Redesigning a nanobody against a DUF6572 protein

The surface this nanobody covers is mostly helical, with loops at its edge, and mixes charged side chains with hydrophobic ones. It belongs to a DUF6572 domain-containing protein from Xanthomonadaceae.

Target sequence: MSEFDLDNKHPIPDLGVIDVNSVKKDAGAELHIVIATPLQADERSLERLIRKIEAYLGYIQSDEYSRQCGTPSASTTRIVVDIHPESDRMAFELLSRSRDWVTDNGATLVVAPLDLTPLQ

Starting nanobody: QVQLVESGGGSVQPGESLRLSCQASGRDSNFNSMAWYRQAPGKQRELVARIFPIGYAFYGDSAWGRFTISRDNTRNTVYLQMTSLNVEDTAVYYCNGENYRGDGRPYIEDYWGRGTQVTVSS

Predicted structure:
Amino acid sequence: MSEFDLDNKHPIPDLGVIDVNSVKKDAGAELHIVIATPLQADERSLERLIRKIEAYLGYIQSDEYSRQCGTPSASTTRIVVDIHPESDRMAFELLSRSRDWVTDNGATLVVAPLDLTPLQ
Amino acid sequence: QVQLVESGGGSVQPGESLRLSCQASGRDSNFNSMAWYRQAPGKQRELVARIFPIGYAFYGDSAWGRFTISRDNTRNTVYLQMTSLNVEDTAVYYCNGENYRGDGRPYIEDYWGRGTQVTVSS
Repeated sequence: MSEFDLDNKHPIPDLGVIDVNSVKKDAGAELHIVIATPLQADERSLERLIRKIEAYLGYIQSDEYSRQCGTPSASTTRIVVDIHPESDRMAFELLSRSRDWVTDNGATLVVAPLDLTPLQ
Repeated sequence: QVQLVESGGGSVQPGESLRLSCQASGRDSNFNSMAWYRQAPGKQRELVARIFPIGYAFYGDSAWGRFTISRDNTRNTVYLQMTSLNVEDTAVYYCNGENYRGDGRPYIEDYWGRGTQVTVSS
């Protein structure tokens, strides 16, 4: 893991892991990218977002994924971006532009703004 | 099996332009990102520009405002349009292709061309 891949202070802190890997009964697999603090529009932040998506696409095309879930497809594999709603609009635009790219590589990209409603 | 072949290098005078091309070929040559790097004598290799399949590009400090990277995904080709060249742009320019591959933890697998010489002199 390179120093570029890990930045504990950044909203996307680790490019080298799958943040959450969830197998849904009868619905296939969901892989979550978790962006718990607002992602800004600086060049480094947008690059980290693109590379995080790349890393997930690499994983779903790996032998490990295939052994667990079969051949990936847009109907059985979801990449869910749980993103802080106050993130810069350029981050949401970049995610929108990435939908076809993700579909072409065997998953469906889902953008899910985090629900910040206070609990209790 | 993967080959990256650069072309378009040569000698020019300050202020002139060049367009570099890099064609990727082979079975695993559909890279997630492609880039140009350069290395001048006695210096470390540095990023000039990188482009992703969605068309988003990043530029190194030395290239900003003067160089443009573009990509033709149907031909597996990346281009670098260089303008307003100066003597400090003299270097070997290398094509780079990257894929993320992994077994539970993604890693970068990258490939390099042999380079093309750009020389800027009066």

Every structure here is predicted, and every binding outcome is computed from those structures rather than measured. Numbering runs sequentially along each chain, not by an antibody scheme. Each variant is made from and compared with the reference, the best design so far.

1. Binder Glu98, in CDR3, forms a salt bridge with target Arg51. Does alanine in place of Glu98 sacrifice binding strength? Prediction: yes, strength is sacrificed. The binder can no longer be placed with confidence, plausibly because alanine leaves Arg51 without its polar partner. Glu98 stays.

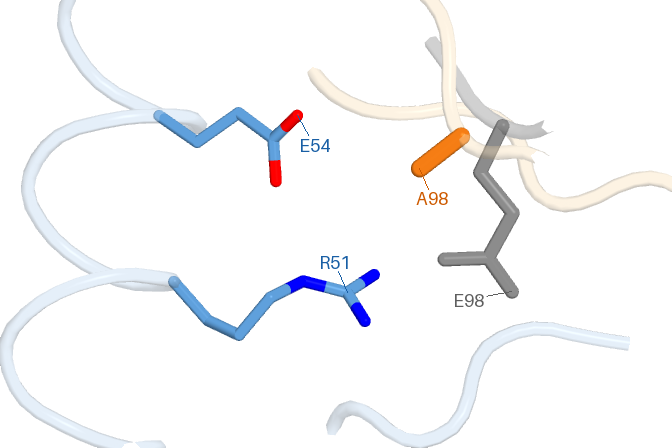
Alanine in place of Glu98, with the old side chain gray, the new one orange, and target Arg51 and Glu54 blue. Each close-up shows one of several predicted models, with close polar atoms joined by dashes; the discussion ignores those that don't recur across predictions.

2. Binder Asp103 only grazes target Ser62 and Glu64. What happens to binding with tyrosine in place of Asp103? Prediction: it likely goes down. No reliable complex emerges, and such faint original contacts do not explain the loss. Asp103 stays.

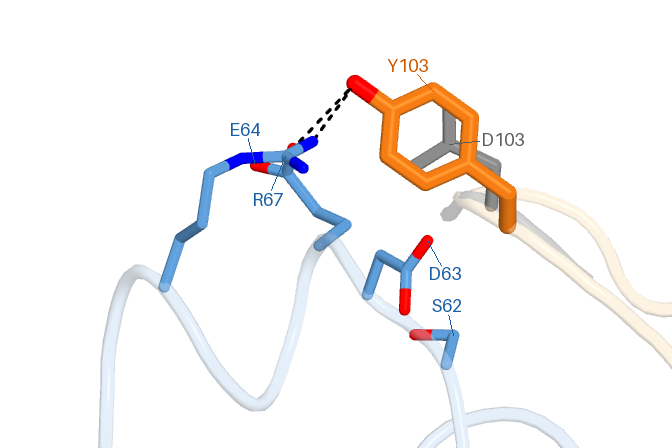
Tyrosine in place of Asp103, with target Ser62, Asp63, Glu64 and Arg67.

3. Binder Arg50, in CDR2, lies near the similarly charged target Arg51. Binder Asp103 skims target Ser62 and Glu64, and binder Gly104 skims target Tyr59 and Glu64. Does binding rise with histidine in place of Arg50 and lysines in place of Asp103 and Gly104? Prediction: no, it falls. The binder's position becomes uncertain, and no single replacement can be blamed. None is kept.

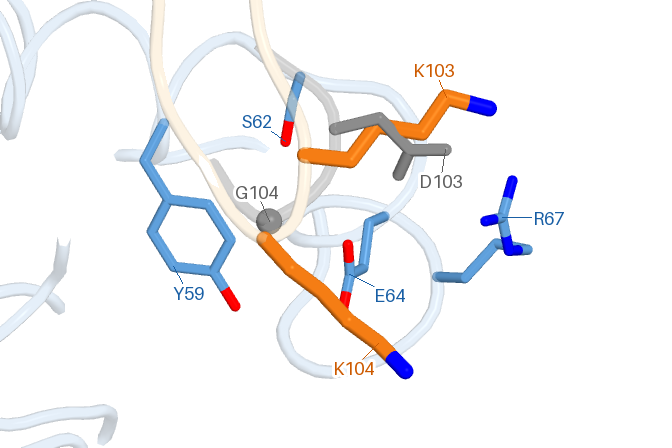
Lysines in place of Asp103 and Gly104, with target Tyr59, Ser62, Glu64 and Arg67.

4. Binder Phe58 rests against target Glu43, Glu47 and Ile50, binder Glu98 pairs with target Arg51, and binder Tyr100 covers target Glu54 and Ala55. If we can afford only improvements, does a variant with asparagine in place of Phe58, tryptophan in place of Glu98 and glutamine in place of Tyr100 qualify? Prediction: it doesn't; binding goes down. The model finds no trustworthy arrangement, perhaps because two aromatic contacts and a salt bridge go at once. The starting design remains the reference.

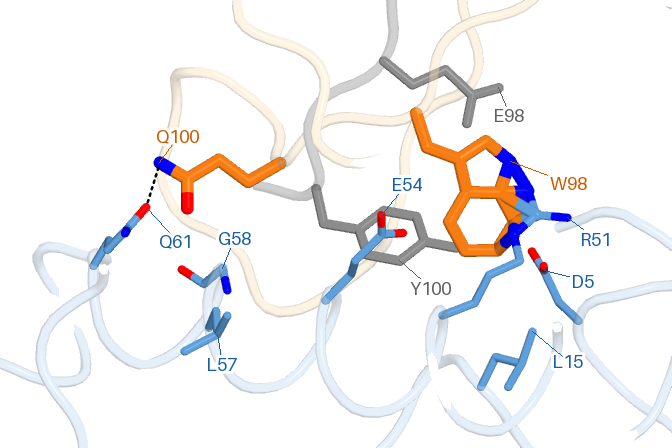
Glutamine in place of Tyr100 and tryptophan in place of Glu98, with target residues including Leu15, Arg51 and Glu54.

5. Binder Phe58 and Tyr100 sit as just described, and binder Pro106 touches target Gly16 and Ala55. True or false: valine in place of Phe58, tryptophan in place of Tyr100 and isoleucine in place of Pro106 together change binding very little? Prediction: false; binding improves. Val58 keeps only target Glu43. Trp100 lies against target Arg51, Glu54 and Ala55, hydrogen bonding to Glu54, while Ile106 adds target Val17, Ile18 and Tyr59 to proline's contacts. Binder Phe52 also picks up target Glu47. Broader hydrophobic packing and the new bond probably help, though their shares cannot be separated. All three replacements carry forward.

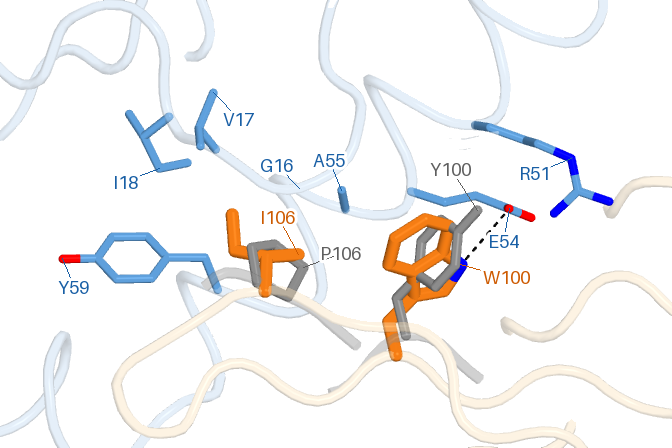
Tryptophan in place of Tyr100 and isoleucine in place of Pro106, with target residues including Val17, Ile18, Glu54 and Tyr59.

6. Binder Phe52, in CDR2, lies across target Glu47, Ile50, Arg51 and Glu54. Does leucine in place of Phe52 sacrifice binding strength? Prediction: no, strength is preserved. Leucine loses Glu54, but binder Ser33 now hydrogen bonds to it and binder Pro53 meets target Ile50 and Glu54, which may compensate. The reference keeps Phe52.

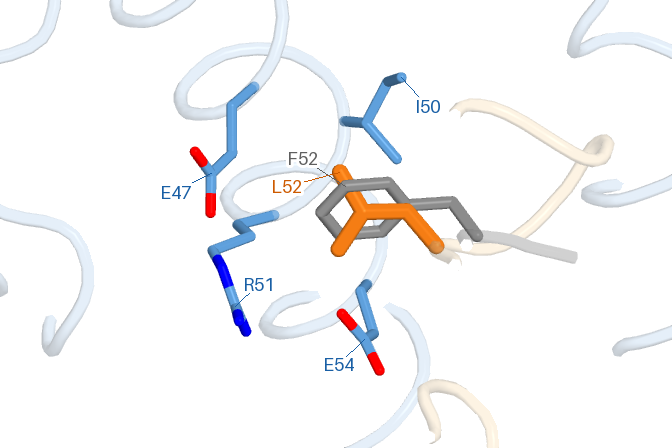
Leucine in place of Phe52, with target Glu47, Ile50, Arg51 and Glu54.

7. Binder Val58 leans on target Glu43. What happens to binding with alanine in place of Val58? Prediction: it likely goes down. Alanine scarcely reaches target Glu43 and Glu47, suggesting that a methyl group is too short to pack here. Val58 stays.

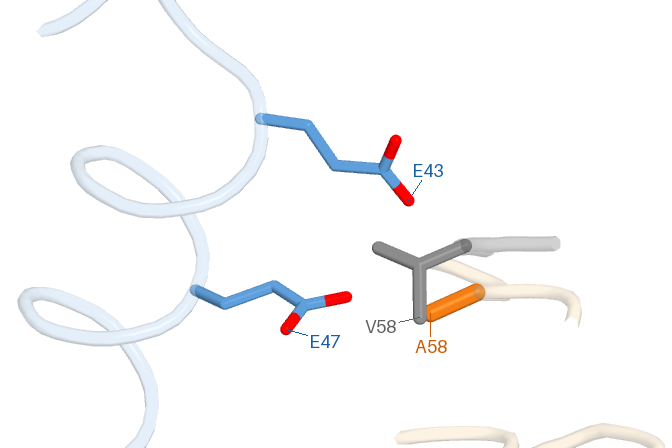
Alanine in place of Val58, with target Glu43 and Glu47.

8. Binder Pro53, in CDR2, sits against target Trp101. Does binding rise with glutamine in place of Pro53? Prediction: yes, it rises a great deal. Glutamine keeps the contact and adds a hydrogen bond to Trp101. That bond is a likely reason, although releasing proline's backbone constraint may also help. Gln53 joins the reference.

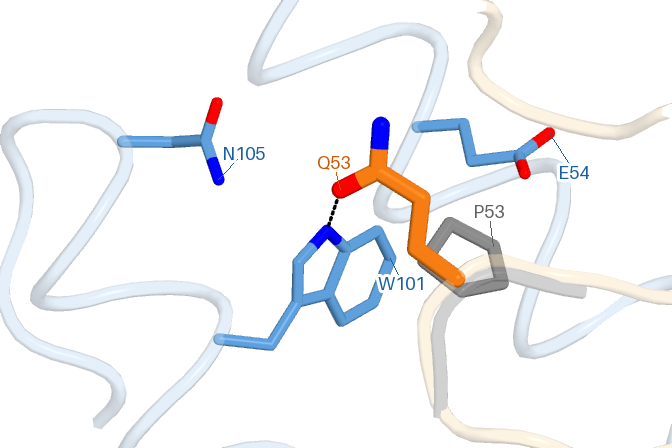
Glutamine in place of Pro53, with target Glu54, Trp101 and Asn105.

9. Binder Phe52 still spans target Glu47, Ile50, Arg51 and Glu54. On a budget that covers only improvements, does tyrosine in place of Phe52 qualify? Prediction: it qualifies; binding goes up. Tyrosine retains all four contacts and hydrogen bonds to Glu47 and Arg51. Its hydroxyl seems to suit charged neighbours that phenylalanine can only lie against. Tyr52 carries forward.

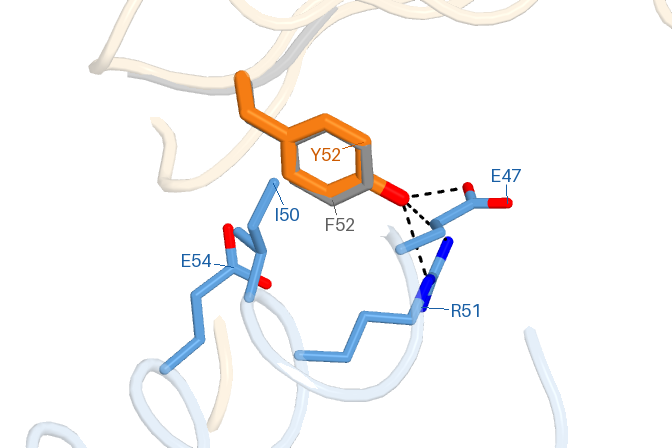
Tyrosine in place of Phe52, with target Glu47, Ile50, Arg51 and Glu54.

10. Binder Asn32, in CDR1, touches target Glu54. True or false: alanine in place of Asn32 changes binding very little? Prediction: true. Alanine still meets Glu54, so the amide appears dispensable. Elsewhere, binder Asp103 comes near the likewise negative target Glu64. The reference keeps Asn32.

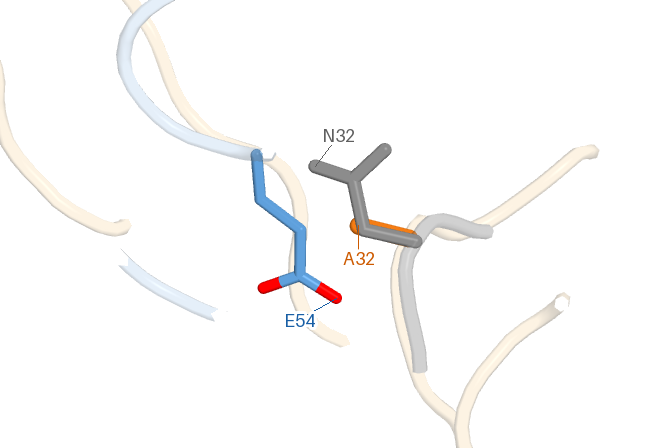
Alanine in place of Asn32, with target Glu54.

11. Binder Gly102, in CDR3, only brushes target Gly58, Tyr59, Ser62 and Glu64. Does alanine in place of Gly102 affect binding? Prediction: it seems to; binding improves. Alanine settles against target Tyr59, probably filling a small gap and perhaps steadying the loop. Ala102 joins the reference.

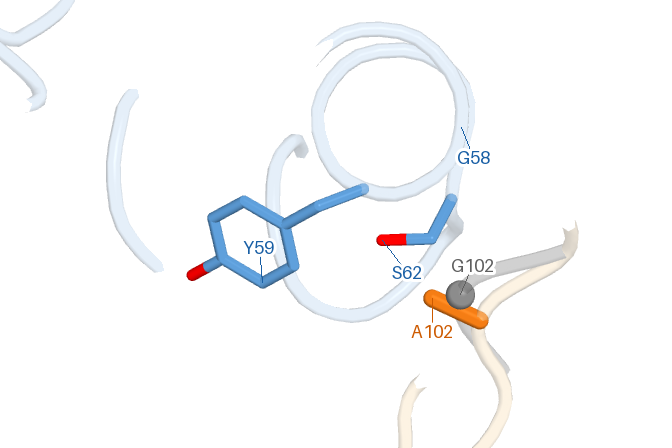
Alanine in place of Gly102, with target Gly58, Tyr59 and Ser62.

12. Binder Tyr52 hydrogen bonds to target Glu47 and Arg51 and also touches Ile50 and Glu54. Does histidine in place of Tyr52 sacrifice binding strength? Prediction: no, strength is preserved. Histidine hydrogen bonds to Glu47 and Glu54, so one polar ring apparently stands in for another. Target Glu47 also gains a salt bridge with binder Arg50 and contact with binder Tyr56, while binder Ile54 loses target Leu94. Tyr52 stays.

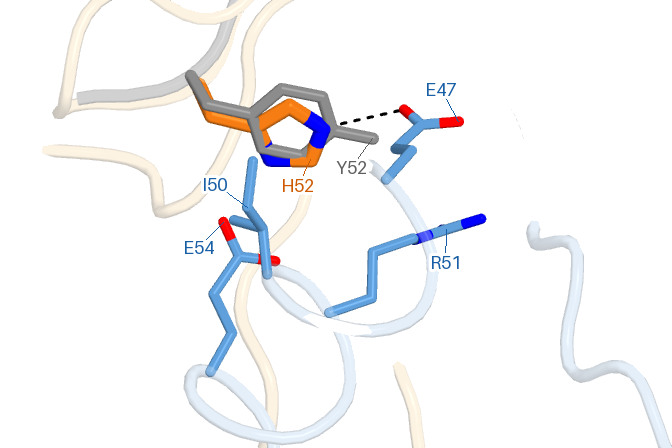
Histidine in place of Tyr52, with target Glu47, Ile50, Arg51 and Glu54.

13. Binder Ile106 nestles among target Gly16, Val17, Ile18, Ala55 and Tyr59. What happens to binding with tryptophan in place of Ile106? Prediction: it likely goes down. Both Trp106 and binder Trp100 reach target Phe4, but the Val17 contact disappears, as does the hydrogen bond between binder Gln53 and target Trp101. The bulky ring may shift the whole binder. Ile106 stays.

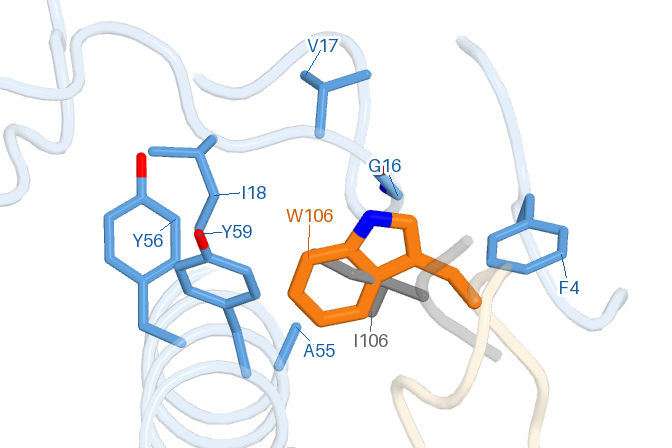
Tryptophan in place of Ile106, with target residues including Phe4, Val17, Ile18 and Tyr59.

14. Binder Glu98 still holds its salt bridge with target Arg51. Does binding rise with glutamine in place of Glu98? Prediction: no, it stays flat. Glutamine hydrogen bonds to Arg51, and binder Ile108 gains contact with target Phe4. Given the earlier loss with alanine, Arg51 seems to need a polar partner, though not necessarily a charged one. Glu98 stays.

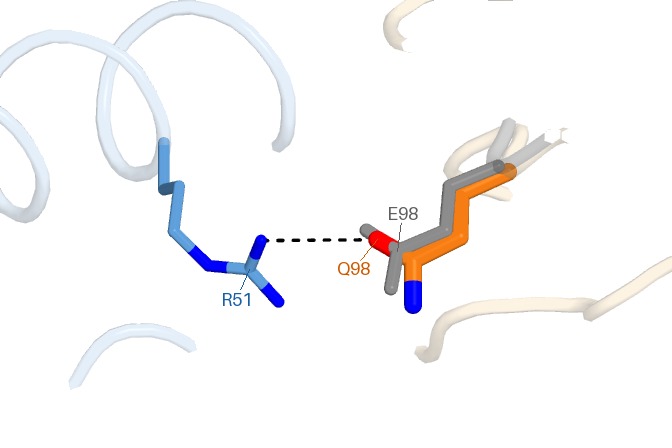
Glutamine in place of Glu98, with target Arg51.

15. Binder Tyr56 rests on target Leu46 and Ile50, binder Val58 now meets target Glu43 and Glu47, and binder Ile106 spans target Gly16 to Ile18, Ala55 and Tyr59. Do phenylalanine in place of Tyr56, alanine in place of Val58 and glycine in place of Ile106 affect binding? Prediction: they seem to; binding weakens sharply. Phe56 adds target Glu43, Glu47 and Leu94, Ala58 keeps only Glu43, and binder Tyr59 gains a backbone hydrogen bond to Glu43. Gly106, however, makes no lasting contact, binder Trp100 loses target Leu15 and its bond to Glu54, and binder Ala102 loses target Tyr59. A loosened CDR3 is a plausible cause, but Ala58 is already unfavorable alone, so glycine cannot be singled out. None is kept.

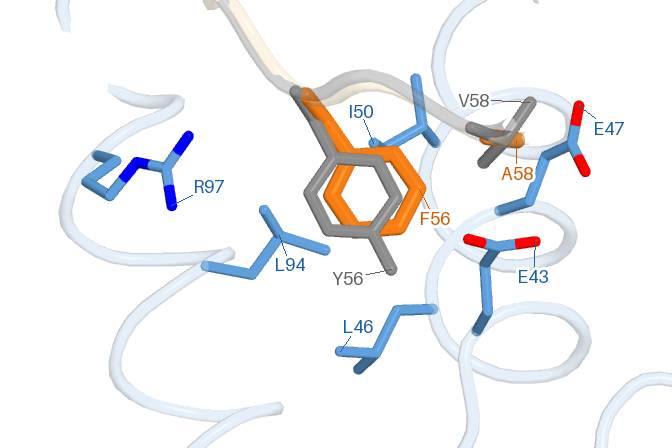
Phenylalanine in place of Tyr56 and alanine in place of Val58, with target residues including Glu43, Leu46, Glu47 and Ile50.

The best design is variant 11, which carries Tyr52, Gln53, Val58, Trp100, Ala102 and Ile106. Its interface is modelled with confidence, and it is predicted to bind far better than the starting nanobody.

Final sequence: QVQLVESGGGSVQPGESLRLSCQASGRDSNFNSMAWYRQAPGKQRELVARIYQIGYAVYGDSAWGRFTISRDNTRNTVYLQMTSLNVEDTAVYYCNGENWRADGRIYIEDYWGRGTQVTVSS

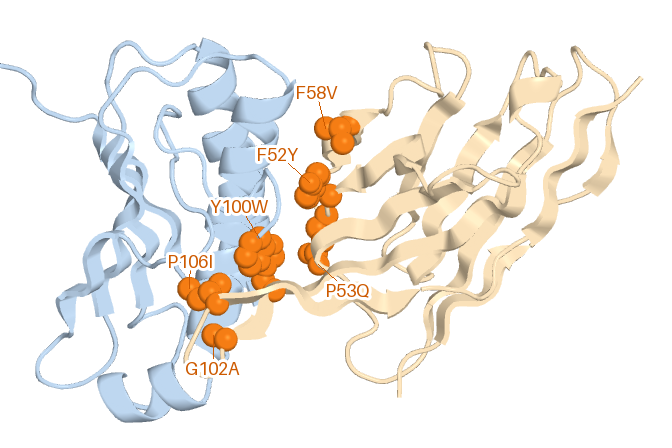
The whole final complex, with the target pale blue, the binder pale orange, and side chains that differ from the start as orange spheres.

What, then, does this target want from a binder? In CDR2, the predictions favor side chains that both pack and hydrogen bond: tyrosine or histidine at 52 beside target Glu47 and Arg51, and glutamine at 53 against target Trp101. Binder Ile54 and Tyr56 cover the hydrophobic patch around target Ile50, though neither is varied alone.

In CDR3, they favor glutamate or glutamine at 98 facing target Arg51, alanine at 102 against target Tyr59, and a medium-sized hydrophobic side chain, isoleucine, at 106. Tryptophan at 100 fits over target Glu54 and Ala55, although its own contribution is never isolated. They disfavor alanine at 58 or 98, tyrosine at 103, and tryptophan or, less certainly, glycine at 106.